Side-chain replacements in a minibinder against a gamma carbonic anhydrase family protein

A small helical binder must offset the cost of stripping water from its partner's surface. Where that surface mixes nonpolar and charged groups, the former need close cover while the latter need either a polar partner or continued access to solvent. This problem was examined for a gamma carbonic anhydrase family protein from Rhodobacterales and a 72-residue minibinder. All structures and all statements about binding here came from computation, and none from experiment.

Target sequence: MPLLSLNDNSPYVAEPSSCWFAPNCNIIGNVSISSGVSVWFGAVVRGDNEEIQIKANSNIQENSILHTDEGFPLVIDAGCTIGHASILHGCKIGGNSLIGMGSTILNGAQIGKNCIIGAGSLIVQDQVIPEGSLVFGRPGKMIRQLSKQEVNSNKRAAMIYSKKIKIYRSSLHHFAG

Starting binder: SENFLSEEYYELFRADLKAEARYFEQAYDEFIEEARAEGDEEEAAMLEEDKAAMEQLYAKYLADLDEAYANQ

Predicted starting complex, target first:
Amino acid sequence: MPLLSLNDNSPYVAEPSSCWFAPNCNIIGNVSISSGVSVWFGAVVRGDNEEIQIKANSNIQENSILHTDEGFPLVIDAGCTIGHASILHGCKIGGNSLIGMGSTILNGAQIGKNCIIGAGSLIVQDQVIPEGSLVFGRPGKMIRQLSKQEVNSNKRAAMIYSKKIKIYRSSLHHFAG
Amino acid sequence: SENFLSEEYYELFRADLKAEARYFEQAYDEFIEEARAEGDEEEAAMLEEDKAAMEQLYAKYLADLDEAYANQ
């Protein structure tokens, strides 16, 4: 149900048994999904323009919206955490980055690997965030570099969501009353 | 530079950082309990260290936010 074709464009899922897609999310069209990816309740991934790629072990949390404009594909590299209610539009997210809930990332923005984008931040069109950055604000500004401990914390956050895949695949069921 | 942190943004995201820290504390506690129930004391110890490090990181994020707001 959550995987939808539009004309001849169908989502591609490399290893479906390793993934979990919430019943009420929508994944539409030209979307490529790698192993260990999870897409949570109410999220919308709409690949009706440029391609959307979600690479291994990334999690797309509740009510997040992923979309593209012509000339602006969307790429989420491996091990990323996309916080609740984020809007990612035609951008590139480097591996092991954490996008804080409620953030907006606009066309052509490039987030380097091992970054933290603070909750509710606005990353404007074509903005380049160097790898290892901590960013806050509207518009987002670099505050400092992450420590090794912060980079490792991002890895553990992504692993927590990967462990939840097994739980939600096997243990989520309708309340019988 | 222009003011990138309005008072409203600062207050809301300060509260959001605190709520996020509590969420991850609960998540770590659940995984620590699970690891100990399975007898995996090495994993439980690693998770305890990660939890403590996460708590310190959120304290630092709050300090960073407070400093950025004051200095803009």

Each candidate was made from, and compared with, the best design then available, termed the template. The first template was the starting binder, whose position on the target could not be modelled reliably.

1. F13K, in the binder's first helix, lowered predicted affinity. Neither the template nor the candidate had a dependable placement, so no particular contact could be held responsible. The replacement exchanged an aromatic ring for a flexible, positively charged chain, which is costly to bury and may have suited this position less well. Phe13 was retained.

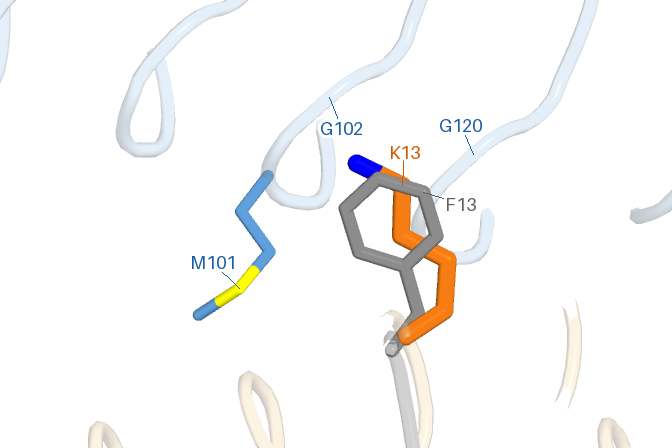
F13K, with the old binder laid onto the new pose, showing the old side chain in gray, the new one in orange and target Met101, Gly102 and Gly120 in blue. Here and below, any dashes link polar atoms that lie close in one sampled model; the text follows the consensus of the predictions, so the two can differ.

2. With F24M, also in the first helix, predicted affinity was essentially unchanged. Met24 lay against target Ala157 and Ile160, nonpolar neighbours appropriate to its thioether side chain. The template's uncertain placement allowed no comparison with the contacts of Phe24. Since one hydrophobic residue appeared to serve about as well as the other, the template stayed as it was.

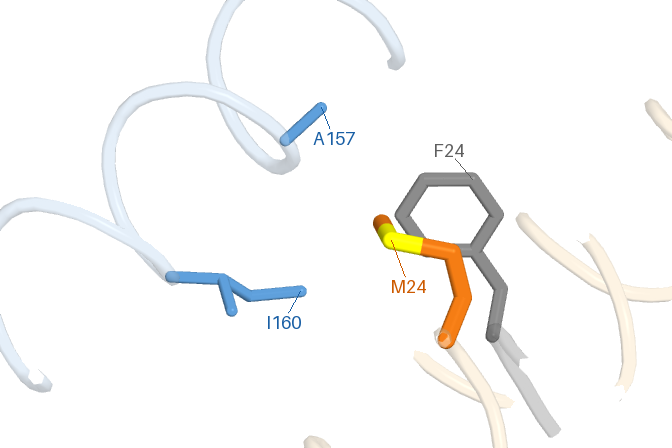
F24M beside target Ala157 and Ile160.

3. Predicted affinity fell with Y61S, in the second helix. The binding mode was unresolved before and after, leaving contacts uninformative. Serine keeps a hydroxyl group but gives up the whole aromatic ring and favors helices less, so a loss of either nonpolar surface or helix stability was plausible. The replacement was discarded.

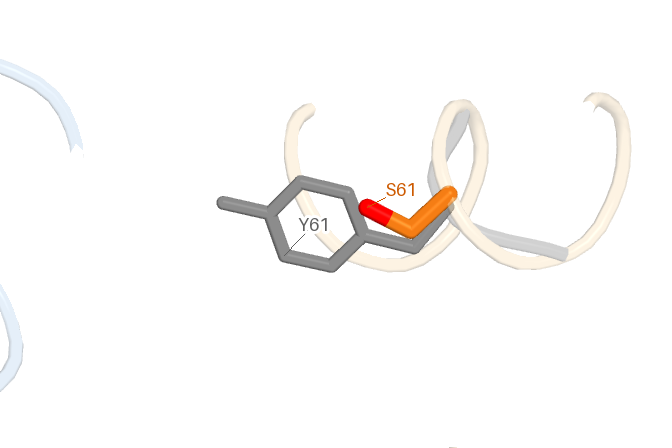
Y61S, with the old binder laid onto the new pose and no target residue near enough to be drawn.

4. F4E, in the loop preceding the first helix, brought a fall in predicted affinity. Again, neither binder could be located on the target with confidence. Glutamate put a strongly hydrated negative charge where a hydrophobic ring had been, and the result suggested, without structural support, that the ring was useful. Phe4 remained.

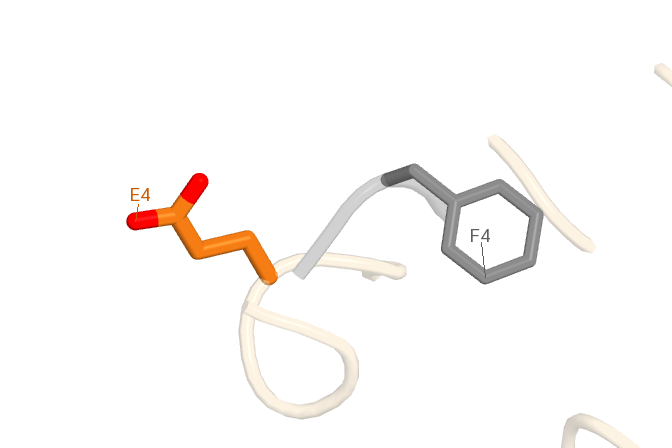
F4E, with the old binder laid onto the new pose and no target residue within drawing range.

5. For D50N, in the second helix, predicted affinity declined. Asparagine has nearly the shape of aspartate but lacks its charge, which pointed tentatively to a role for the carboxylate. No partner could be identified, because both complexes were poorly defined. The starting binder continued as the template.

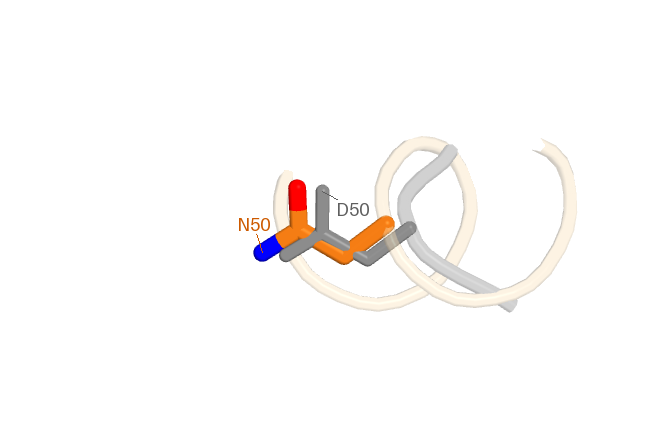
D50N, with the old binder laid onto the new pose and no target residue close enough to appear.

6. Y28M, in the first helix, raised predicted affinity. The binder could now be placed on the target, yet Met28 itself made no persistent contact with it, so direct interactions did not explain the gain. A slimmer, more flexible side chain may have let the helices settle or approach the target differently. This candidate became the template.

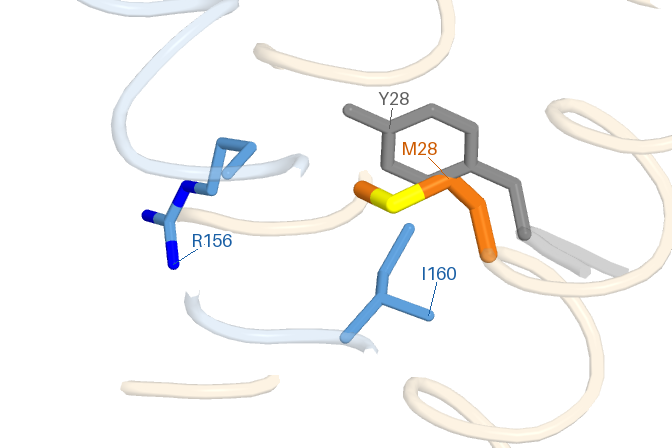
Y28M with target Arg156 and Ile160.

7. Predicted affinity dropped when N3Y was introduced into the N-terminal loop. Asn3 had not engaged the target consistently, and with Tyr3 the binder's placement became uncertain. No lost contact of Asn3 therefore accounted for the result. Asparagine readily adopts turn conformations, and a bulky ring might have disturbed the shape of the loop. Asn3 was kept.

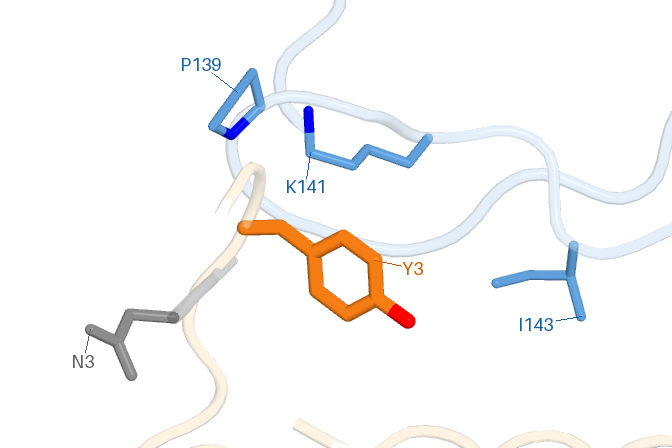
N3Y, with the variant laid onto the earlier design's pose, near target Pro139, Lys141 and Ile143.

8. D50Y caused a large fall in predicted affinity. In the template, binder Asp50 rested against target Arg156 and formed a salt bridge with it, whereas the candidate had no well-defined binding mode. Tyrosine could not supply the negative charge that complements a guanidinium group, and it required more room. Loss of charge offered a common explanation for this result and that of D50N, with bulk perhaps adding to the penalty here. The candidate was set aside.

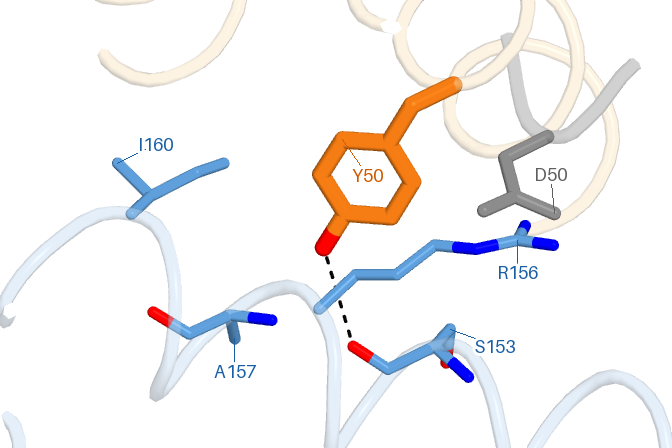
D50Y with target Ser153, Arg156, Ala157 and Ile160.

9. With L5F, in the N-terminal loop, predicted affinity fell steeply. Leu5 had only grazed target Phe136 and Gly137, and the Phe5 binder could no longer be positioned reliably. Such light contact did not readily explain so large an effect. Since both side chains are hydrophobic, shape was the likelier cause: a rigid ring may not have fitted where the branched leucine did. Leu5 was preserved.

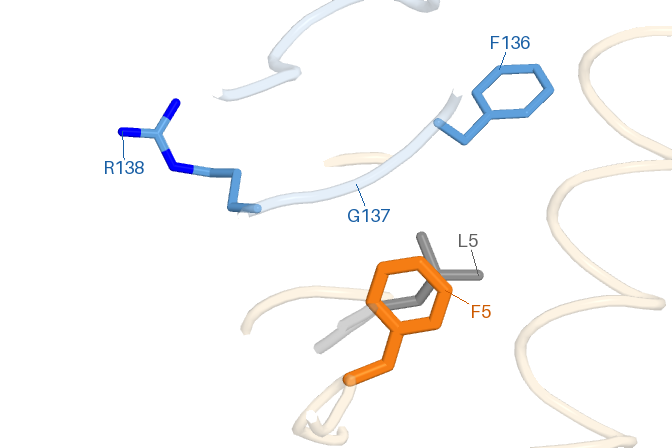
L5F beside target Phe136, Gly137 and Arg138.

10. A rise in predicted affinity followed L12R, in the first helix. Neither Leu12 nor Arg12 maintained contact with the target, and elsewhere binder Tyr9 lost its packing against target Ala119, so the contacts did not account for the improvement. Arginine may simply have suited a position facing solvent, particularly in a binder rich in acidic residues. The replacement was carried forward.

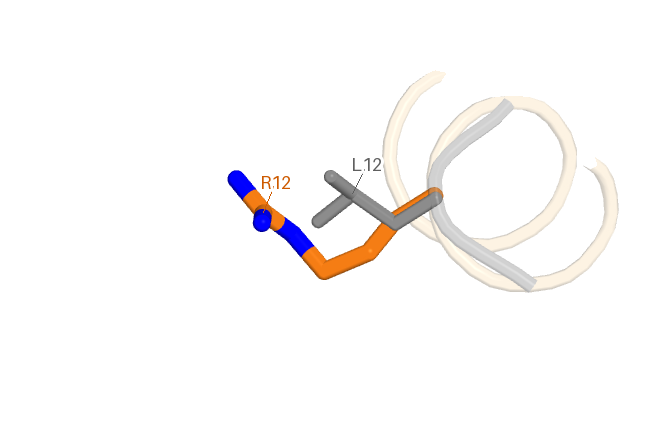
L12R, with no target residue near enough to be shown.

11. Y61W produced a large rise in predicted affinity. Tyr61 had lain against target Glu150. Trp61 kept that contact, added a hydrogen bond to the same residue and reached target Ile116. An indole suits such a mixed environment, since its broad ring can cover an aliphatic side chain while its NH can donate to an acceptor. Binder Glu43 also gained a salt bridge with target Lys163, so some of the benefit may have arisen farther away. Together with the fall for serine, the result suggested that position 61 rewarded a large aromatic surface. The Trp61 candidate was adopted as the template.

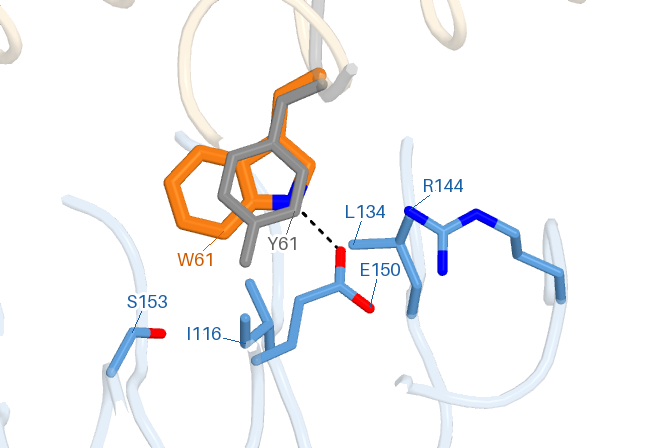
Y61W among target Ile116, Leu134, Arg144, Glu150 and Ser153.

12. The pair L57V + L65Q, both in the second helix, sharply reduced predicted affinity. Leu57 had been seated against target Gln149 and Glu150, and Leu65 against target Phe136, but the candidate's placement was unreliable. Valine is shorter than leucine and less favorable in a helix, while glutamine would offer a polar amide to an aromatic ring. Either change could have been damaging, and their effects could not be separated. Both leucines stayed.

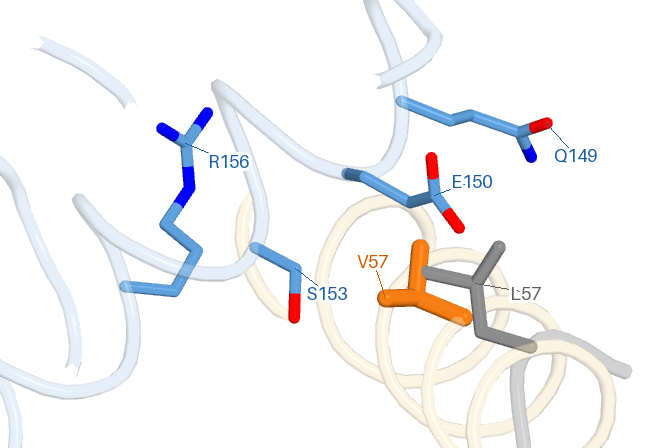
L57V with target Gln149, Glu150, Ser153 and Arg156.

13. Predicted affinity increased with D16L + A27D, both in the first helix. Leu16 touched target Met101, as Asp16 had, but presented a nonpolar surface that was presumably a better match for methionine. Position 27 had no lasting target contact as either alanine or aspartate. Elsewhere, binder Ala53 gained a backbone hydrogen bond to target Gln149 and binder Lys60 came against target Arg144, while binder Phe24 and Phe31 lost contact with target Ile160. This suggested a small shift of the whole binder. Neither replacement was tested alone, so the gain belonged to the pair, and both entered the template.

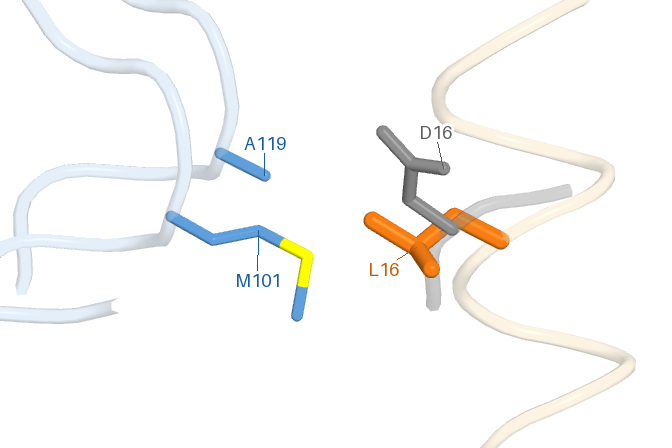
D16L beside target Met101 and Ala119.

14. Under N3Y + F13M, predicted affinity fell markedly. Tyr3 brushed target Arg138 just as Asn3 had, and Met13 met the same target residues as Phe13, namely Gly118, Ala119 and Phe136. The identities of the partners thus did not explain the loss. A flat ring may cover this stretch of small residues better than a flexible chain does, which would also fit F13K. However, N3Y had been unfavorable by itself on an earlier template, so the fall could not be assigned to Met13 alone. Neither replacement was kept.

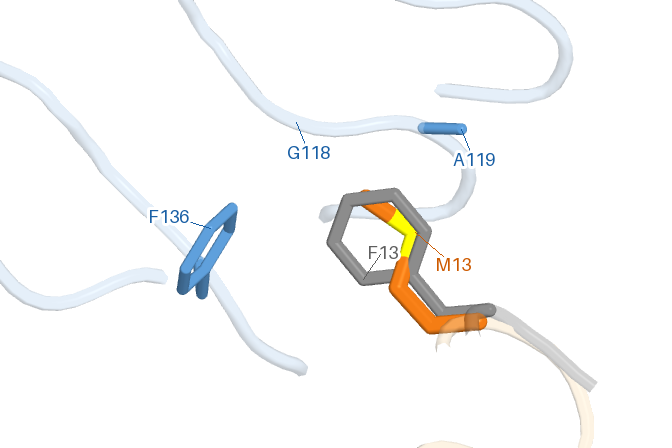
F13M with target Gly118, Ala119 and Phe136.

15. F4A led to lower predicted affinity. Phe4 had nestled against target Phe136, Pro139, Lys141 and Ile143, and its backbone had formed a hydrogen bond with the backbone of target Arg138. Ala4 preserved the hydrogen bond but lost all of the packing. The ring therefore appeared to contribute by covering a largely nonpolar patch, probably including the aliphatic part of the lysine, a reading consistent with F4E. The template was left unaltered.

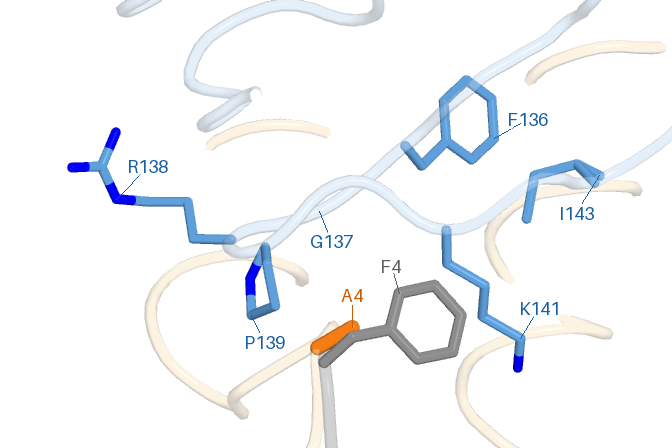
F4A with target Phe136, Gly137, Arg138, Pro139, Lys141 and Ile143.

The best design overall was candidate 13, which carried L12R + D16L + A27D + Y28M + Y61W. Its predicted affinity was far above that of the starting binder, and its interface was modelled with confidence.

Final binder: SENFLSEEYYERFRALLKAEARYFEQDMDEFIEEARAEGDEEEAAMLEEDKAAMEQLYAKWLADLDEAYANQ

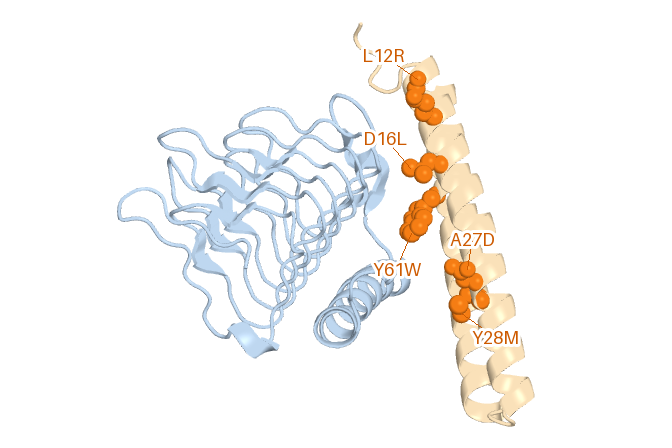
The whole final complex, with the target in pale blue, the binder in pale orange and side chains that differ from the start as orange spheres.

Taken together, the predictions favored hydrophobic cover around target Phe136, supplied by binder Phe4, Leu5, Phe13 and Leu65. The clearest preferences were for an aromatic ring at position 4, leucine over phenylalanine at position 5, and tryptophan at position 61, spanning target Ile116 and Glu150. Phenylalanine at position 13 was preferred to lysine, while support for leucine at positions 16, 57 and 65 came only from paired replacements. Met28 and Arg12 were also favored, although neither touched the target consistently.

Polar interactions completed the modelled interface. Binder Tyr9 formed hydrogen bonds to the backbone of target Ala119 and Gly137, and binder Asp64 lay against target Phe136 and paired with target Arg144, which was also close to the like charge of binder Lys60. None of these binder positions was varied. Aspartate was preferred at position 50, although its salt bridge to target Arg156 was not among the final contacts. The predictions argued against shrinking or charging the binder's interfacial aromatic residues, removing the charge at position 50, and introducing bulky rings at loop positions 3 and 5.